Walking a two-helix binding face across a fungal mitochondrial hydroxylase

The target was the fungal form of 5-demethoxyubiquinone hydroxylase, a mitochondrial enzyme of ubiquinone biosynthesis; the chain modelled may be only one domain of it. The binder was a minibinder of 93 residues. All structures and binding outcomes described here were computed, and none was measured in a laboratory.

Target sequence: MVNSWQNMHLERKRHVLVDNIIRVDRAGELAANWIYSGQHAVLGSDVKMGSLIQNMWEQEKKHLSVMDKLQLQYRVRPTALSDVAKGVSFALGVSTALMGNEAAMACTEAVETVIGEHYDDQLKELESVTGDDEIEDLKRIIAEFRDDELEHLDTAVEHHSQRAPAHALLSAVIGKGCEVAIDLCKRV

Starting binder sequence: GIKSEILSIALIFNILVLSVAKERAKNLYKKINDDDDDDDDVDEDDFFSFYRKLKKKDPKDRTPEEKKFVKMMTLFKIVLKASELLMKLLMNL

The two are predicted to dock like this:
Amino acid sequence: MVNSWQNMHLERKRHVLVDNIIRVDRAGELAANWIYSGQHAVLGSDVKMGSLIQNMWEQEKKHLSVMDKLQLQYRVRPTALSDVAKGVSFALGVSTALMGNEAAMACTEAVETVIGEHYDDQLKELESVTGDDEIEDLKRIIAEFRDDELEHLDTAVEHHSQRAPAHALLSAVIGKGCEVAIDLCKRV
Amino acid sequence: GIKSEILSIALIFNILVLSVAKERAKNLYKKINDDDDDDDDVDEDDFFSFYRKLKKKDPKDRTPEEKKFVKMMTLFKIVLKASELLMKLLMNL
Repeated sequence: MVNSWQNMHLERKRHVLVDNIIRVDRAGELAANWIYSGQHAVLGSDVKMGSLIQNMWEQEKKHLSVMDKLQLQYRVRPTALSDVAKGVSFALGVSTALMGNEAAMACTEAVETVIGEHYDDQLKELESVTGDDEIEDLKRIIAEFRDDELEHLDTAVEHHSQRAPAHALLSAVIGKGCEVAIDLCKRV
Repeated sequence: GIKSEILSIALIFNILVLSVAKERAKNLYKKINDDDDDDDDVDEDDFFSFYRKLKKKDPKDRTPEEKKFVKMMTLFKIVLKASELLMKLLMNL
């Protein structure tokens, strides 16, 4: 028999889990927006690449809008790293786009690989929580975002991300940077 | 700690950008100047001298390859400065 104290403890754990997910994921969607903004600043006038980047960027704008609404709904504090994330993400987008089309796509590939895994991990965490309509709504949103990010990953590979100069090293460094950034957002 | 990890990742990324920017600038310089000597290394001073020459030109007078070279050298200079700053920050940890 679950007593009143145990129910309060479970609700507290669920609230902390939801709060952390929204804070981290909003930071990630904000970073994605600034990466694409940086890439667009360099490649936006290219007929093919400009359209490609704009399409992916528009989808990330929709993701961020959803996360902004969730942040307000659940009264989640934004990460302390928001302004740093904007600057770093913009610089990443600009610098990889200046290295060429393939390097810009390699940046997208590396980032979306890490973000896709991150969303998958969150979905696994949420699987243990049952009987909560708000959790089921959040799971649906995260699954949709994951699928969209994996689509961006496929697009990047289709546009020759793997031909980028030093692709293996570039991908490893960007991917590790993303993993560290996610871990920091969980703490700050 | 985490601060040194972040700075090291940024520095490694910057070194990669510098390497790629230098290689692309070298290839563009050779293409622009019709250099057939593939075995000779182009001096970095030649890159910067040519960059300064192109910067004095009216941007409208630059060829597409000259525009790419100017962009690549600009990237190289910015990242080099950022790398010097990151090196100083890392040494203070």

The starting design laid two of its helices, the first and the third, against a largely greasy surface built mainly from target helices. Along the binder's first helix, I2 sat near the target's L184, and I9 rested on K176 and G177. F13 lay among L92, T96, L170, V173 and I174 of the target. Further along, L16 touched L169 and L170, while V17, V20 and R24 gathered around M99, with V20 also meeting P165. The binder's third helix contributed less: M72 and L75 both leaned on the target's L98. Each mutant below was compared with the parent, meaning the best design up to that point.

The first mutant carried A to M at position 82, on the binder's third helix. In simulations of the complex with the target, it was predicted to bind more favorably than the parent, and it became the new parent. A82 had made no steady contact with the target, whereas M82 lay against G87, F90 and A91. The longer, nonpolar side chain probably helped by covering greasy surface that alanine was too short to reach. Elsewhere, I2 gained V180, I12 gained L169 and A21 gained L98, while V17 let go of M99.

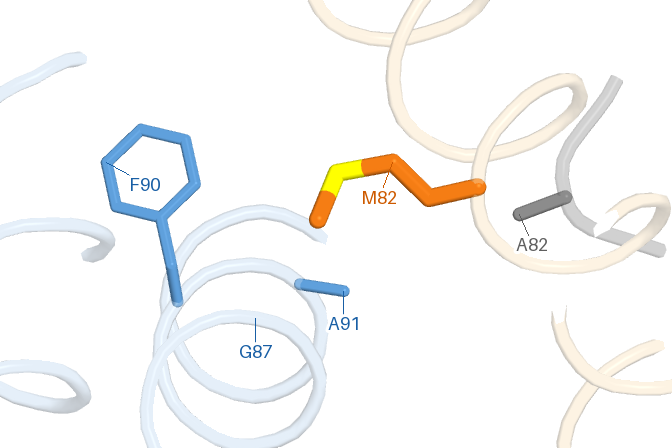
A to M at position 82, with the old side chain in gray, the new one in orange and target residues G87, F90 and A91 in blue; the old binder is laid onto the new pose. Throughout, dashed lines are the polar contacts of just the one model drawn; the discussion ignores those that don't recur across predictions.

The next mutation was M to Y at position 72, also on the third helix. Basically, it pushed predicted binding upward, and the mutant was carried forward as the parent. M72 had touched the target's L98 through nonpolar contact alone. Y72 kept that contact and added a hydrogen bond from its side chain to the backbone of L98. Tyrosine pairs an aromatic ring with a polar hydroxyl, which may be why it suited this spot. V79 also gained S95, although A21 lost L98 and K71 lost a hydrogen bond to the backbone of V42.

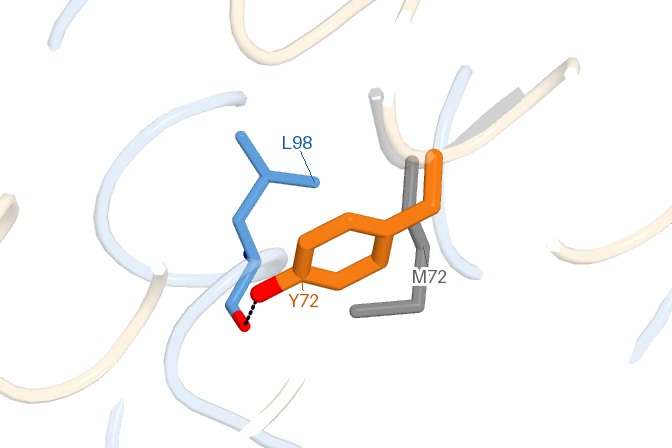
M to Y at position 72, beside target residue L98.

On the first helix, position 12 was changed from I to L. Should the binder carry this mutation, its affinity for the target was predicted to fall, so the parent stayed as it was. I12 had rested on both L169 and V173 of the target, while L12 kept only V173. The two side chains are equal in size but branch at different points, and leucine's shape perhaps fitted less well here.

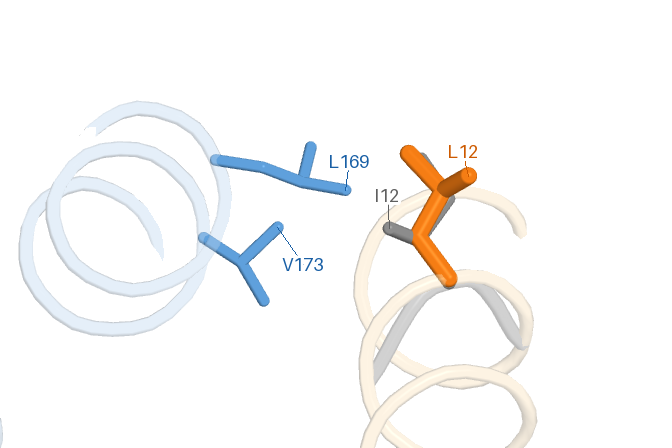
I to L at position 12, near target residues L169 and V173.

One turn further along came L to I at position 16. The predicted effect on binding was roughly neutral, and the parent was kept. L16 had lain on the target's L169 and L170; I16 held both and also touched M99. The extra contact brought no clear gain, and the contacts do not say why. The two residues are similarly greasy, so a small difference is unsurprising.

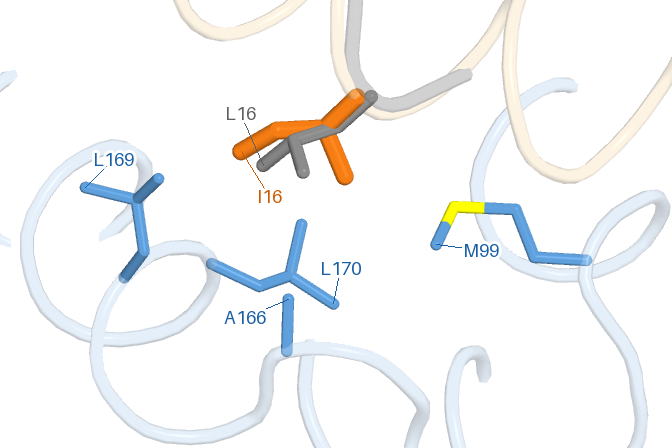
L to I at position 16, with target residues M99, A166, L169 and L170.

Two mutations were then made together on the first helix: I to V at position 12 and V to L at position 17. In simulations of the complex with the target, the double mutant was predicted to bind more favorably than the parent, and it became the new parent. V12 kept the contacts that I12 had made with L169 and V173. L17 kept V17's contact with S95 and added M99, while V79 lost its own contact with S95. The larger side chain at position 17 may have helped by reaching M99, but the two mutations were never tested apart, so neither can be given the credit.

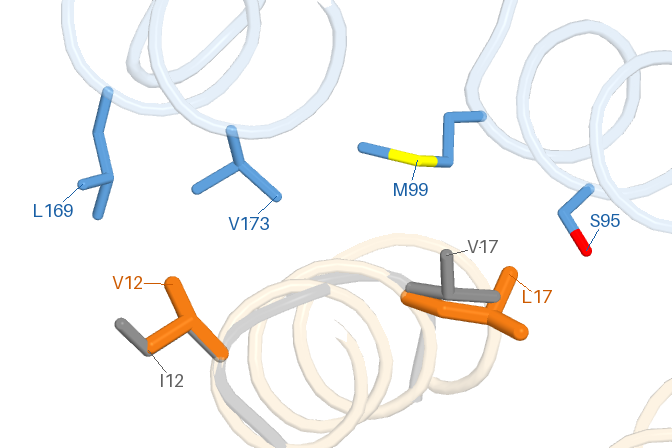
I to V at position 12 and V to L at position 17, with target residues S95, M99, L169 and V173.

The mutation at position 7, also on the first helix, was L to I. Basically, it pushed predicted binding nowhere, and the parent remained in place. Neither L7 nor I7 made a steady contact with the target, so exchanging one greasy residue for another of equal size probably had little to act on.

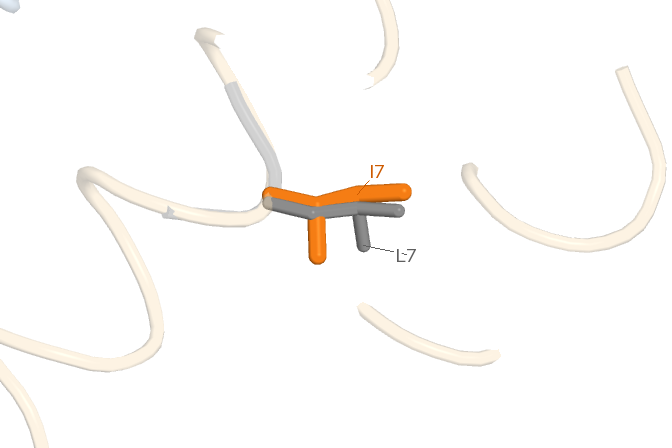
L to I at position 7, where no target residue is close enough to be drawn.

Another double mutant combined I to A at position 9 with R to N at position 24. Should the binder carry this pair, its affinity for the target was predicted to fall, so it was not carried forward. I9 had rested on K176 and G177, and A9 touched nothing steadily. R24 had touched M99 and hydrogen-bonded through its side chain to the backbone of L98; N24 formed such bonds to the backbones of L98 and M99. Elsewhere, I2 lost L184, F13 lost I174, and E5 lost its salt bridge with K176. Alanine's small size plausibly cost contact at position 9, but the pair cannot be split into separate effects.

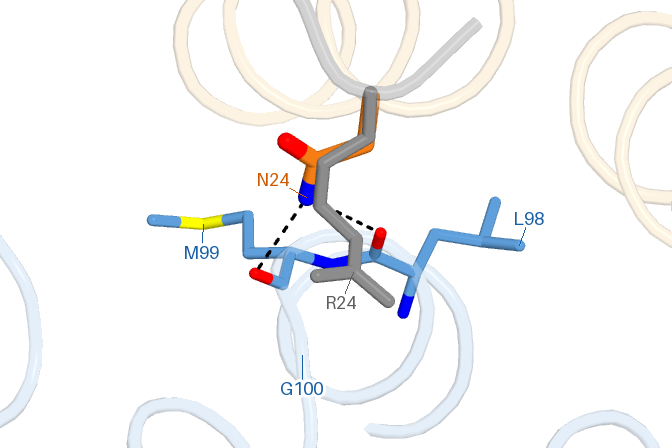
R to N at position 24, with target residues L98, M99 and G100.

Position 5, near the start of the first helix, was changed from E to D. The predicted effect on binding was strongly detrimental, and the parent was retained. E5 had formed a salt bridge with the target's K176 while also lying against V180. The model gave no reliable placement for the mutant, so its contacts cannot be read. Aspartate carries the same negative charge on a shorter side chain, which suggests that reach mattered as well as charge.

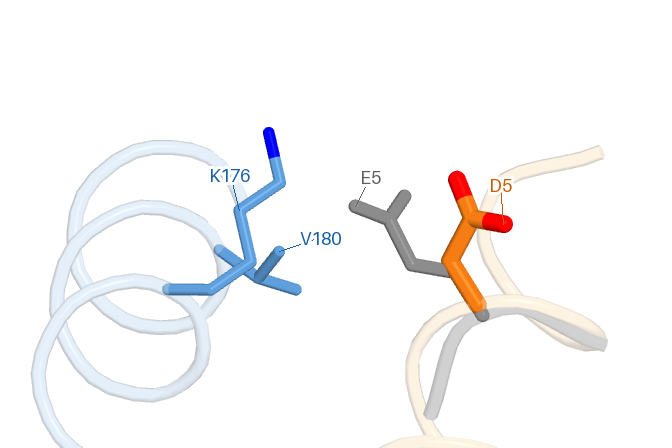
E to D at position 5, with target residues K176 and V180.

The same position was then changed from E to I. In simulations of the complex with the target, this mutant was predicted to bind far less favorably than the parent, which therefore stayed. Again the modelled placement was too uncertain to interpret. Isoleucine might have suited V180, but it has no charge to offer K176, and that loss probably weighed more.

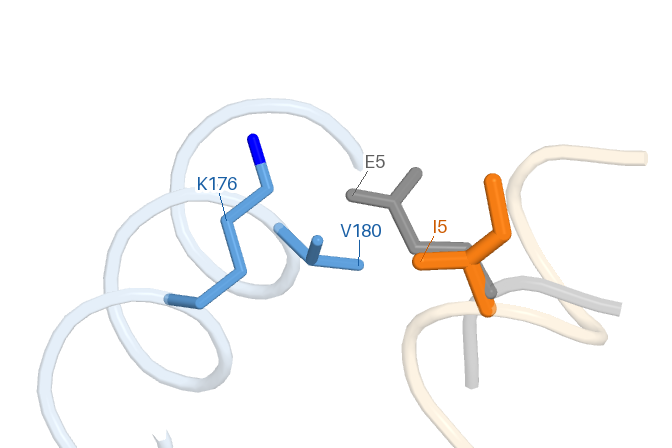
E to I at position 5, with target residues K176 and V180; the mutant is laid onto the earlier design's pose.

At the neighboring position 6, the mutation was I to A. Basically, it pushed predicted binding sharply downward, and the parent was kept. I6 had sat against the target's V180, and A6 made no steady contact. The likely reason is size: alanine leaves much less nonpolar surface to bury.

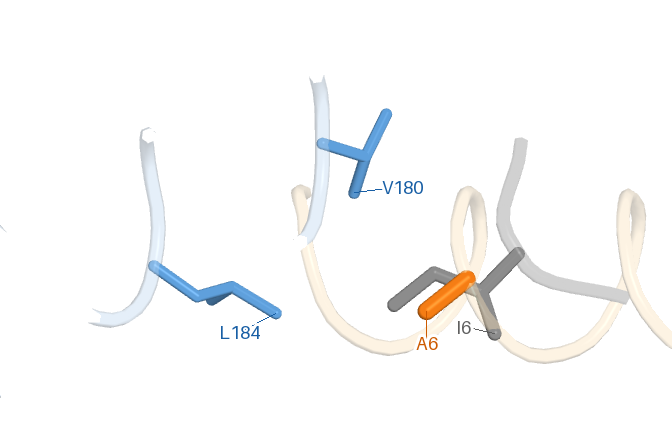
I to A at position 6, with target residues V180 and L184.

On the third helix, L to V was tried at position 75. Should the binder carry this mutation, its affinity for the target was predicted to fall by a large margin, and the parent stayed. L75 in the parent lay against V42, V94 and L98 of the target. The mutant's placement was not modelled reliably, so no replacement contacts can be described. Valine is greasy too but smaller, and it may have filled this site poorly.

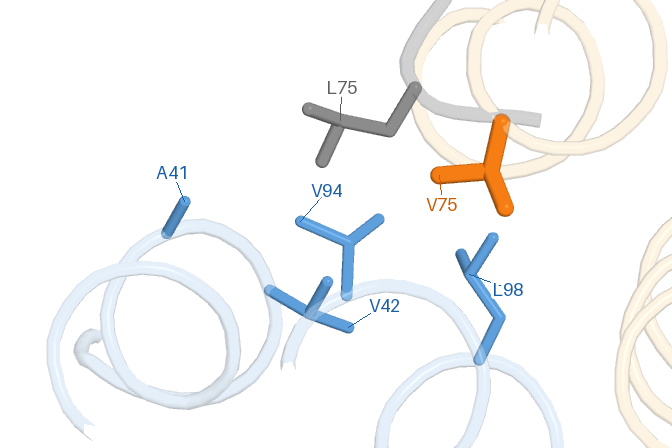
L to V at position 75, with target residues A41, V42, V94 and L98; the mutant is laid onto the earlier design's pose.

The next mutant paired I to L at position 2 with L to K at position 18, both on the first helix. The predicted effect on binding was about neutral, and the parent was left unchanged. I2 had touched V180 and L184, and L2 kept only L184. Neither L18 nor K18 made a steady contact with the target, so a charge there probably had little bearing on the interface. Because the mutations came together, small opposing effects could be hidden.

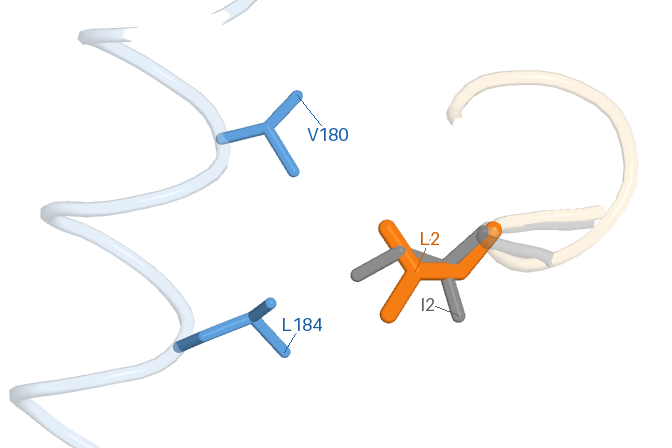
I to L at position 2, with target residues V180 and L184.

Position 79, on the third helix, was changed from V to A. In simulations of the complex with the target, this mutant was predicted to bind far less favorably than the parent, which was kept. V79 had touched the target's V94, and A79 touched nothing steadily. The binder also shifted on the target: Y72 lost both its hydrogen bond and its nonpolar contact with L98, and I2 lost V180. The smaller side chain may have loosened this helix's hold, though the contacts cannot show whether that caused the shift.

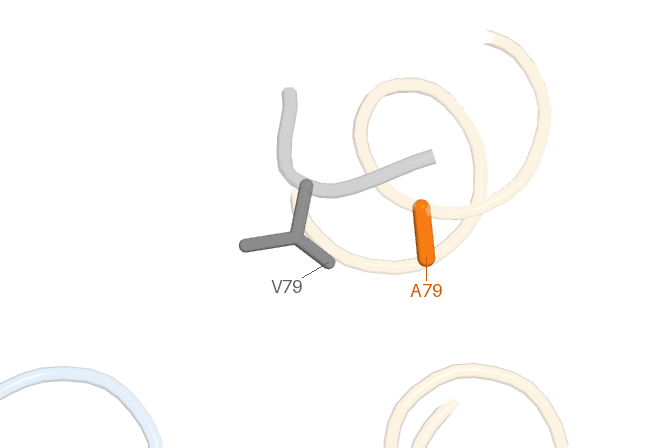
V to A at position 79, with the old binder laid onto the new pose; no target residue is close enough to be drawn.

Position 12 was then revisited with V to T. Basically, the mutation pushed predicted binding nowhere, and the parent held its place. T12 touched L169 and V173 just as V12 had. Threonine is close to valine in size and shape, which probably explains why its added hydroxyl made little difference.

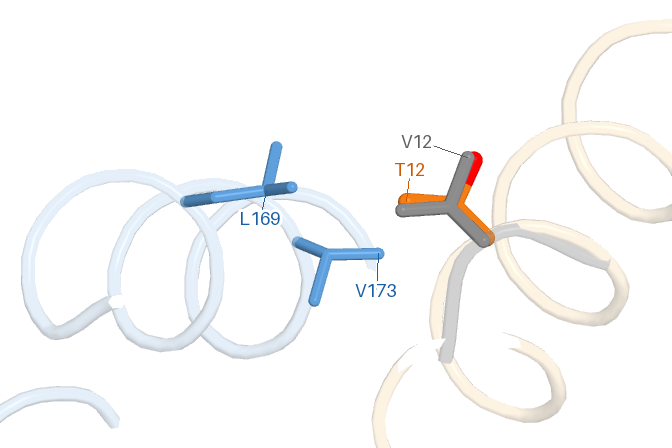
V to T at position 12, with target residues L169 and V173.

Near the end of the third helix, position 89 was changed from L to A. Should the binder carry this mutation, its affinity for the target was predicted to hold about steady, and the parent was not replaced. L89 had made only a glancing contact with V84, and A89 made no steady one. So little contact was at stake that the smaller side chain probably cost almost nothing.

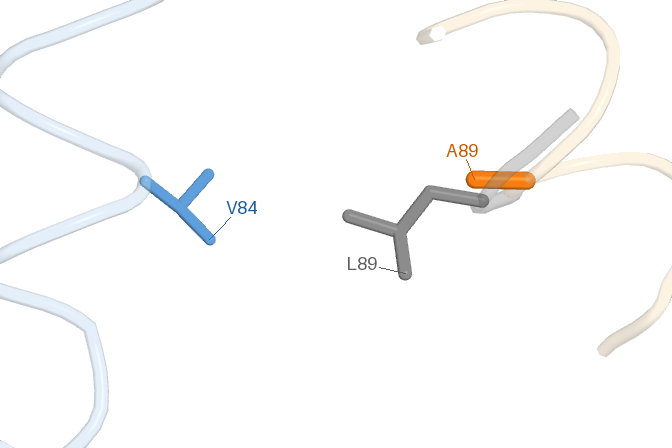
L to A at position 89, with target residue V84.

The overall best design was therefore the double mutant at positions 12 and 17, which also carried M82 and Y72. It was predicted to bind far better than the starting design, and its interface was modelled with confidence.

Final binder sequence: GIKSEILSIALVFNILLLSVAKERAKNLYKKINDDDDDDDDVDEDDFFSFYRKLKKKDPKDRTPEEKKFVKYMTLFKIVLKMSELLMKLLMNL

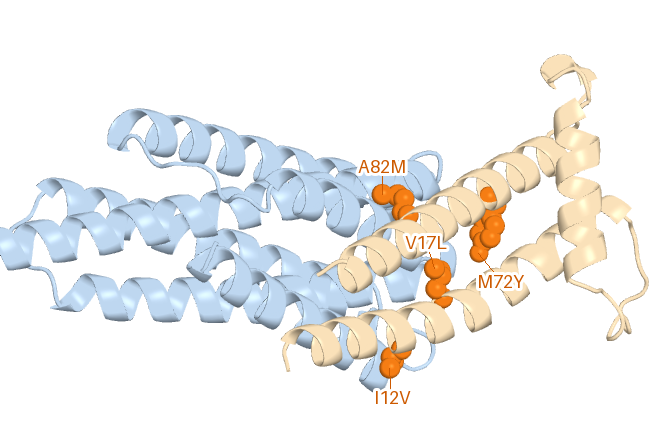
The whole final complex, with the target in pale blue, the binder in pale orange and the side chains that differ from the start as orange spheres.

What this target wants, as far as the predictions went, was a binder with two greasy helix faces and a few well-placed polar groups. On the first helix, they favored glutamate at position 5, where K176 and V180 lay together; both a shorter acid and an uncharged residue were predicted to be much worse. They favored isoleucine over alanine at position 6, against V180. Position 12 accepted valine or threonine about equally beside L169 and V173, whereas leucine was predicted to be worse than isoleucine there. Position 16 took leucine or isoleucine. Leucine at position 17 reached M99, but its value remained tied to the change at position 12. I9 and R24 made sensible contacts, yet their separate worth was not resolved.

On the third helix, the predictions favored methionine at position 82 over G87, F90 and A91, and tyrosine at position 72 for its mix of nonpolar contact and hydrogen bonding at L98. They also favored keeping leucine at position 75 and valine at position 79, since trimming either was predicted to be costly. The main things to avoid were shrinking the greasy residues at positions 6, 75 and 79, and removing or shortening the acid that faced K176. Positions with little or no target contact, such as 7 and 89, appeared more forgiving.